Client: The site on this Lactobacillaceae thioredoxin is largely nonpolar, with tryptophan, methionine, proline and tyrosine lying among backbone groups and a few charges. How can a minibinder cover the greasy parts while satisfying the polar ones?

The target is: MAVTINQDNLTDVTQSGLTIVDFWAPWCGPCKMMEPALESLEKTYGDQIQFAKMNVDNNQAVAESFKIMSIPALVLFKDGKAIEKVTGYYPEAKLAKYLEKKISENEPK

The starting binder is: EPEYVRRVEEILERGEDREKQAEEIQEVLVDAWRKDPGAFTERSLRRLARVLRKFLDDEEGYRHRGLGLRQRPAERVRELLWALFEERRAARQ

The predicted pose of the binder on its target:
Amino acid sequence: MAVTINQDNLTDVTQSGLTIVDFWAPWCGPCKMMEPALESLEKTYGDQIQFAKMNVDNNQAVAESFKIMSIPALVLFKDGKAIEKVTGYYPEAKLAKYLEKKISENEPK
Amino acid sequence: EPEYVRRVEEILERGEDREKQAEEIQEVLVDAWRKDPGAFTERSLRRLARVLRKFLDDEEGYRHRGLGLRQRPAERVRELLWALFEERRAARQ
């Protein structure tokens, strides 16, 4: 189950390993369409990458600090640092390929 | 013709403002897709796009853009339609 992030716990949640953060809002139709895909991907990849989500309506300053200009948006964190931002709607299969690539690229030697 | 196409046609025929139309169209399409994604076929999506053509071509309603606080009605519906087409493209492989 994805961890809910806000300004108070962002650092703690993202500080180690890989974390993918879904920036969303209740008014965002494409975000609602993408949610089931992210839930399914967590069941598949959750042991290798942590899934988290942030409602931008309640966390506008944090979203702005990552230069989130539109949603849906995903931000990949590695060991506390935002290393990549993906903007827009993507079907589950494309998100799966993205996650597999990032997990592979960031495996410890 | 799927029920969601007919419901969108009804929303467009009402004399309501464009922001309210966009909100209602989004609710209809998201609810329908979540209940039965298979109902969104290539044929039905092309019909939906034709039904929405005039709405999407009319970019009236300029607003300051933020994190979804104030999108133009056409932009909001266009992004949703694009997501539906992306899902259809993925299903076709």
């Amino acid at each position: 189950m994805a961890v809910t992030i806000n300004q108070d716990n962002l650092t703690d949640v993202t500080q180690s390993g890989l974390t993918i953060v879904d920036f969303w809002a209740p008014w965002c139709g494409p975000c609602k369409m993408m949610e089931p895909a992210l839930e399914s991907l967590e069941k598949t990849y959750g042991d290798q990458i942590q899934f988290a989500k942030m409602n931008v309506d309640n966390n506008q300053a944090v979203a702005e600090s990552f230069k989130i200009m539109s949603i849906p948006a995903l931000v990949l964190f590695k060991d506390g640092k935002a290393i990549e931002k993906v903007t827009g709607y993507y079907p589950e299969a494309k998100l799966a390929k993205y996650l597999e690539k990032k997990i592979s690229e960031n495996e410890p030697k | 013709e799927p029920e969601y196409v007919r419901r969108v046609e009804e929303i467009l025929e009402r004399g309501e403002d464009r922001e309210k139309q966009a909100e209602e169209i989004q609710e209809v399409l998201v609810d329908a897709w979540r209940k039965d994604p298979g109902a969104f076929t290539e044929r039905s999506l092309r019909r939906l796009a034709r039904v929405l053509r005039k709405f999407l071509d009319d970019e009236e309603g300029y607003r300051h853009r933020g994190l979804g606080l104030r999108q133009r009605p056409a932009e909001r519906v266009r992004e949703l339609l694009w997501a539906l087409f992306e899902e259809r493209r993925a299903a076709r492989q």

Consultant: We can compare each candidate with the template, meaning the best design so far. All structures and binding outcomes here are computed predictions, not measurements. Residues belong to the binder unless identified as the target's.

Client: Take R76D with A83L, both in helix 4. R76 hydrogen-bonds to the backbone of target W27, and A83 rests against target M33 and Y89.

Consultant: The pair is predicted to impair binding severely, and no reliable bound arrangement emerges. Charge reversal or crowding by leucine could be responsible, but their effects cannot be separated.

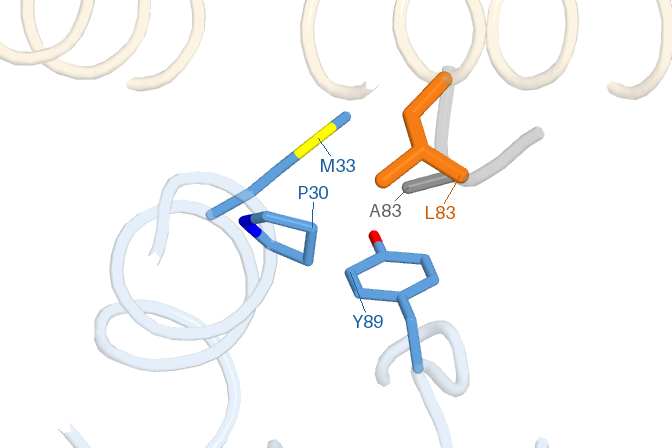
A83L is shown with target P30, M33 and Y89, with the old side chain gray, the new one orange and target residues blue. Dashes in these pictures mark polar contacts in a single prediction; the text goes by what most predictions agree on, which may be fewer bonds.

Client: What about A83F alone, replacing that same alanine beside target M33 and Y89?

Consultant: It is strongly disfavored by the calculation, which cannot place the binder with confidence. The helix probably lies too close to the target here to admit an aromatic ring.

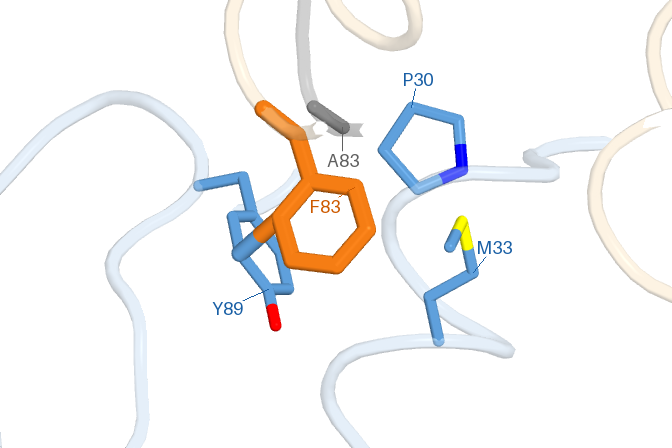
A83F appears beside target P30, M33 and Y89.

Client: And R76E with E87V? R76 has its bond to target W27, while E87, also in helix 4, hydrogen-bonds to target Y89 and lies against Y89 and P91.

Consultant: This candidate is expected to be a far weaker binder. E76 only grazes target W27, and Q26 loses its own bond to that residue's backbone, although R70 gains contact with it. V87 still touches target Y89 but gives up the hydrogen bond and target P91. Losing polar anchors at both ends of the site is a plausible cause.

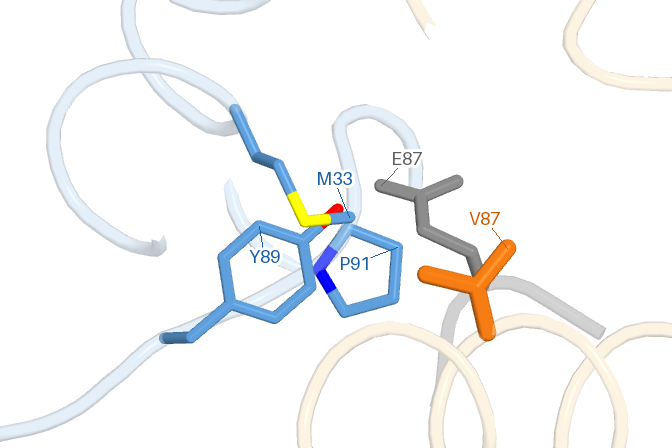
E87V is drawn with target M33, Y89 and P91.

Client: How do Q26N and L84I fare? Q26, in helix 2, bonds to the backbone of target W27 and touches target G29. L84, in helix 4, meets target M33.

Consultant: The candidate is predicted to bind much more weakly. I84 keeps target M33, but N26 hardly reaches target W27 and G29. Asparagine is a methylene shorter than glutamine, which may put the hydrogen bond out of range, though isoleucine's branching could also contribute.

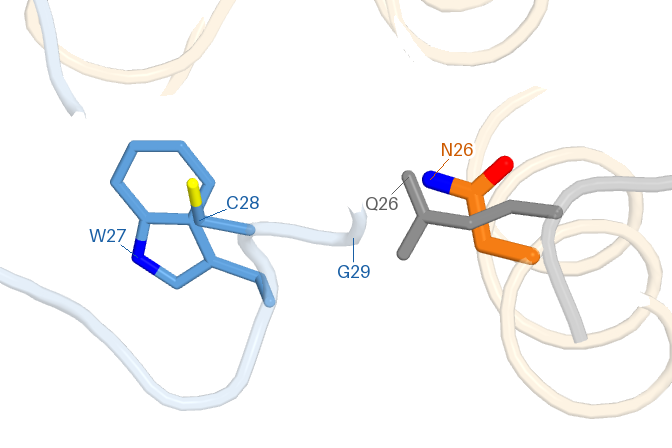
Q26N is shown near target W27, C28 and G29.

Client: L80, in helix 4, sits against target G29, P30 and M33. What does L80F do?

Consultant: It is predicted to impair binding greatly, leaving no dependable placement on the target. Both side chains are nonpolar, so the likely difficulty is shape: a broad, rigid ring may not fit where leucine does.

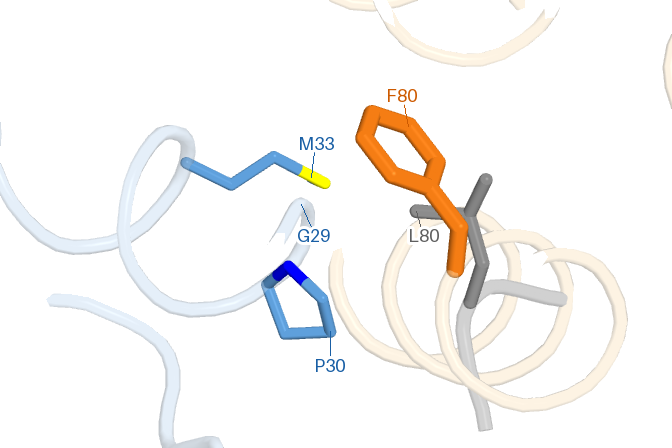
L80F appears with target G29, P30 and M33.

Client: Suppose G68Y, L80K, A83I and A90G come together. Loop residue G68 has no lasting contact. L80 covers target G29, P30 and M33, A83 meets target M33 and Y89, and A90, in helix 4, touches target P91.

Consultant: The calculation heavily disfavors the set and gives no trustworthy complex. A buried charge, crowding at 83 or a helix loosened by glycine could each matter, but no mutation is isolated.

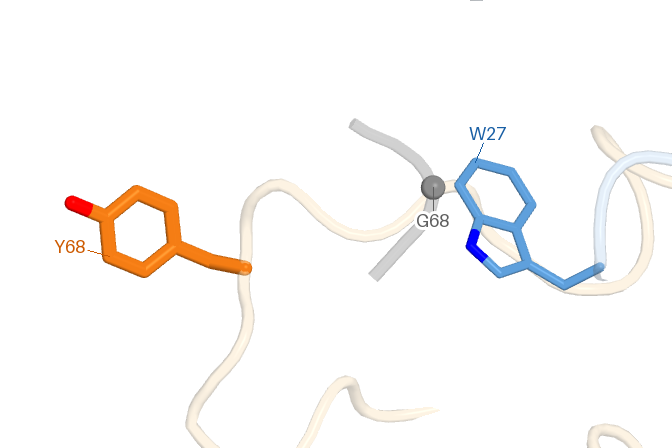
G68Y is shown near target W27, with the candidate overlaid on the template's pose.

Client: What if R76Q alone replaces the arginine that bonds to the backbone of target W27?

Consultant: That is predicted to improve binding, and the candidate becomes the template. Q76 lies against target W27 without the hydrogen bond, R70 also reaches that tryptophan, and V30 loses target K32. A neutral amide may settle beside the ring more comfortably than a charged group. The acidic replacements fit that idea, though both came with other mutations.

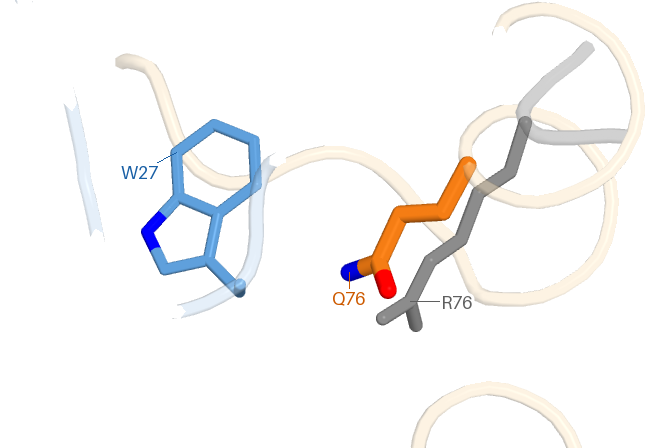
R76Q is drawn beside target W27.

Client: On this template, A83 touches target P30, M33 and Y89, and E87 bonds to target Y89 and contacts target P91. What about A83D with E87R?

Consultant: A much weaker binder is expected, with no convincing docked structure. Aspartate would bring a charge into a nonpolar patch, at the cost of shedding its water, and arginine may not reproduce glutamate's bond to the tyrosine.

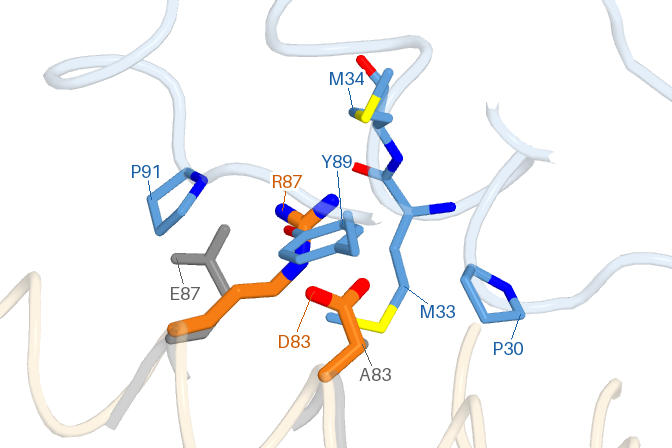
A83D and E87R are overlaid on the template's pose, with target P30, M33, M34, Y89 and P91.

Client: E86, in helix 4, now leans on target Y89. How does E86W compare?

Consultant: It is predicted to bind more weakly. W86 spreads across target Y89, Y90, P91 and K94, so the wider contact does not explain the result. Perhaps the bulky ring is awkward to accommodate at this edge.

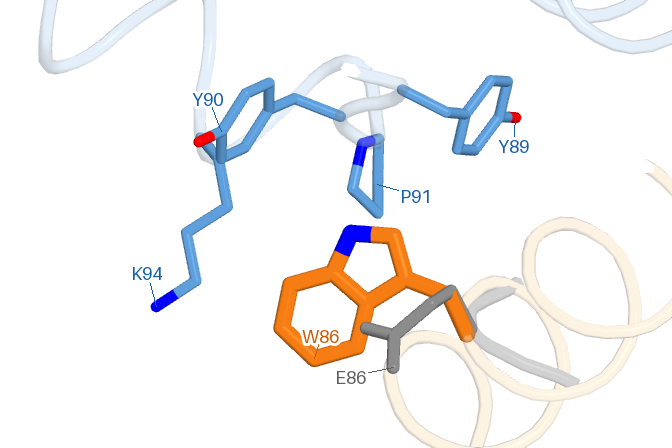
E86W appears among target Y89, Y90, P91 and K94.

Client: Consider Q71P with F85A. Loop residue Q71 touches target W27, while F85, in helix 4, has no regular partner on the target.

Consultant: The pair is favored by the calculation, and both mutations join the template. P71 keeps the contact with target W27, which L69 now reaches too, and A85 stays off the interface. Proline may stiffen the loop in a useful shape, but removing phenylalanine could also alter how the binder settles.

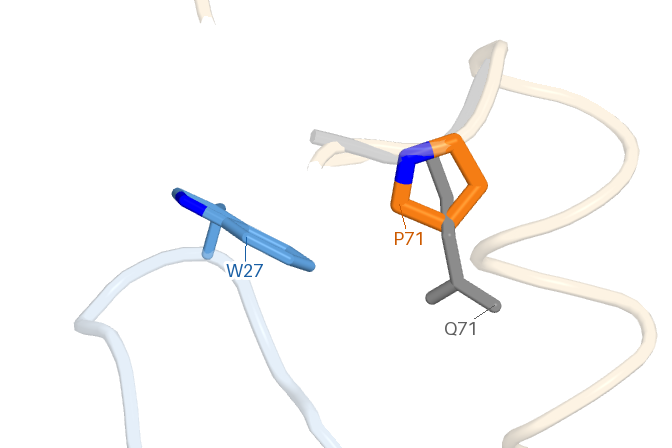
Q71P is shown next to target W27.

Client: What happens with V30W and A90L? V30, in helix 2, contacts target G29, and A90 contacts target P91.

Consultant: Binding is predicted to be far weaker, and the binder's position becomes uncertain. Both mutations enlarge side chains facing the target, so either might hold the helices away from it.

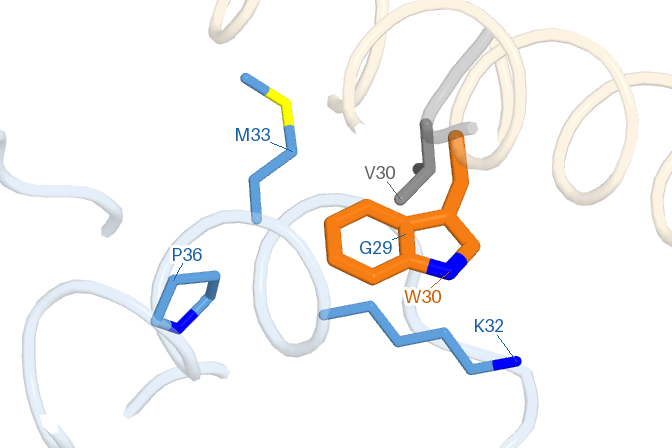
V30W is drawn with target G29, K32, M33 and P36.

Client: And E60K, L67E, E79Q and R88E together? In this template, loop residues E60 and L67 make no persistent contact. In helix 4, neither does R88, while E79 just brushes target P30 and I71.

Consultant: This candidate is expected to be a stronger binder, and all four mutations carry forward. Q79 brushes the same residues and the others remain unengaged, so the contacts do not explain the gain. A changed distribution of surface charge is one possibility.

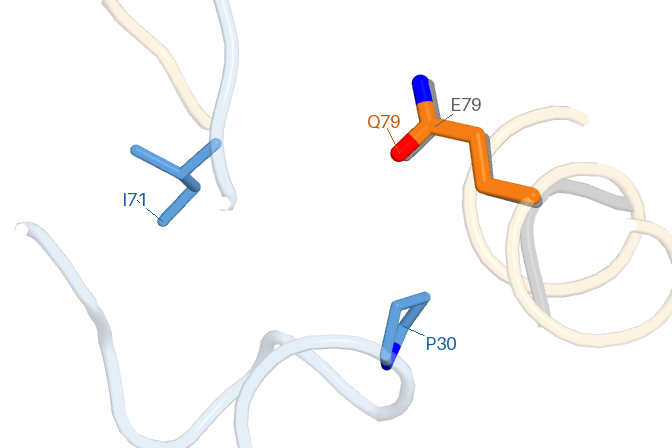
E79Q appears near target P30 and I71.

Client: Here E86 touches target Y89 and forms a salt bridge with target K94. What does E86L do?

Consultant: Predicted binding is essentially unchanged, and the template keeps E86. Leucine retains contact with target Y89 without the salt bridge. That ion pair may contribute little, or nonpolar contact may make up for it.

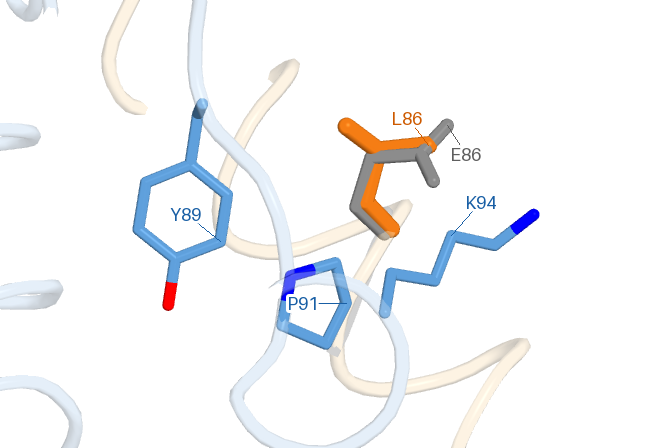
E86L is shown with target Y89, P91 and K94.

Client: How about L80K by itself, where leucine still covers target G29, P30 and M33?

Consultant: The calculation disfavors it sharply and finds no credible binding mode. Lysine probably brings a charge into a spot with nothing to compensate it. Together with L80F, this suggests that the position needs both nonpolar character and a suitable shape.

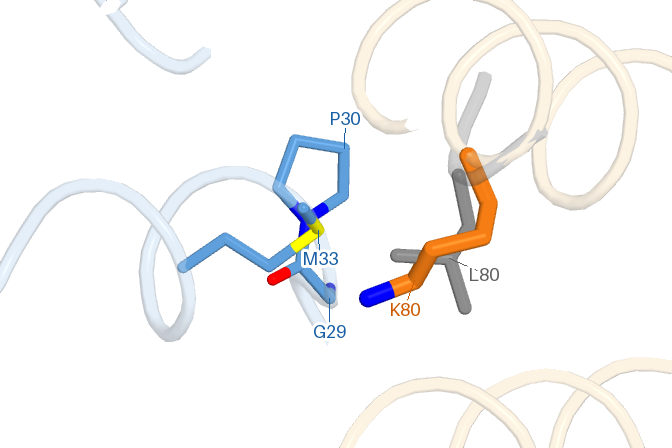
L80K is drawn beside target G29, P30 and M33.

Client: Take L69I, R70E, A83G and A90G. In the loop, L69 contacts target W27, V56, I68, M69 and S70, and R70 lies against target W27. A83 meets target P30, M33 and Y89, and A90 meets target P91.

Consultant: Together they are predicted to impair binding drastically, leaving the complex too uncertain to read contacts from. The loop mutations may disturb the fit around the tryptophan, while the glycines remove contacting methyl groups and tend to destabilize helices. The share of each is unknown.

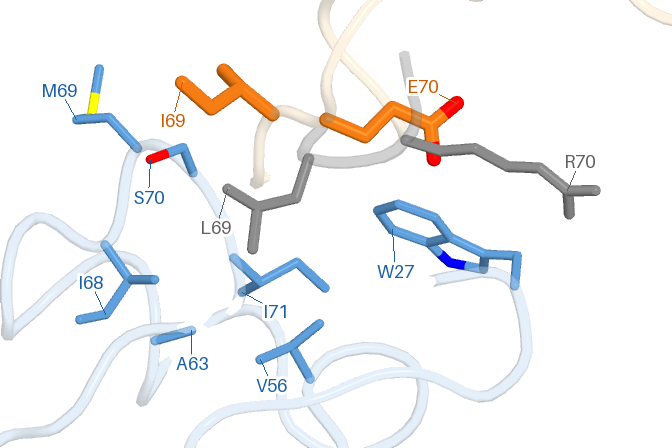
L69I and R70E appear with target W27, V56, A63, I68, M69, S70 and I71.

Client: What about A83V with E87M? A83 sits against target P30, M33 and Y89, and E87 touches target Y89 and P91, hydrogen-bonding to the tyrosine.

Consultant: That candidate is predicted to bind more weakly. V83 keeps alanine's partners, while M87 touches only target Y89, without the bond. Q76 gains contact with target W27, but E86 no longer rests on target Y89, nor A90 on target P91. The end of helix 4 may shift, through valine's bulk or the missing hydrogen bond.

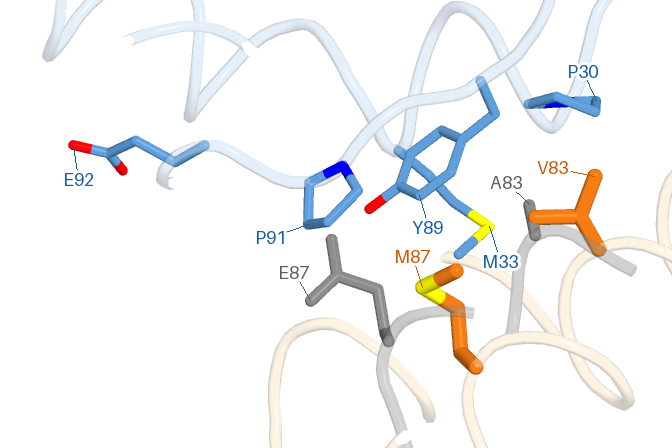
A83V and E87M are shown with target P30, M33, Y89, P91 and E92.

Client: Which design comes out best overall?

Consultant: The template carrying E60K, L67E, Q71P, R76Q, E79Q, F85A and R88E. It is predicted to bind far more tightly than the starting binder, and its interface is modelled with confidence.

Its sequence is: EPEYVRRVEEILERGEDREKQAEEIQEVLVDAWRKDPGAFTERSLRRLARVLRKFLDDEKGYRHRGEGLRPRPAEQVRQLLWALAEEERAARQ

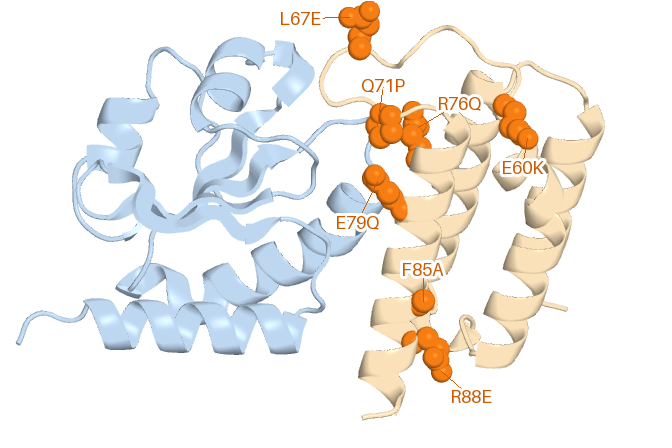
The whole final complex shows the target in pale blue and the binder in pale orange, with side chains that differ from the start as orange spheres.

Client: So what does this target want from a binder?

Consultant: The predictions favor a close nonpolar fit over target G29, P30, M33 and Y89, supplied by L80 and A83 with support from V30, W33 and L84. The clearest lessons are to keep leucine at 80, avoiding phenylalanine and lysine, and to keep a ring out of 83. Every candidate replacing that alanine is disfavored, though most carry other mutations.

Around this core, the predictions favor polar side chains with enough reach: glutamine at 26 for the backbone of target W27 and G29, and glutamate at 87 for target Y89. They also favor compact residues at 30 and 90, although the evidence for all four positions comes from combined mutations. R34 pairs with target E35 but is never varied, and position 86 accepts glutamate or leucine better than tryptophan.

Near target W27, the favored arrangement is neutral glutamine at 76, with L69, R70 and P71 gathered against the tryptophan. Across the site, the predictions argue against adding bulk where the fit is already close, burying charge in the nonpolar patch, or giving up the hydrogen bonds at 26 and 87.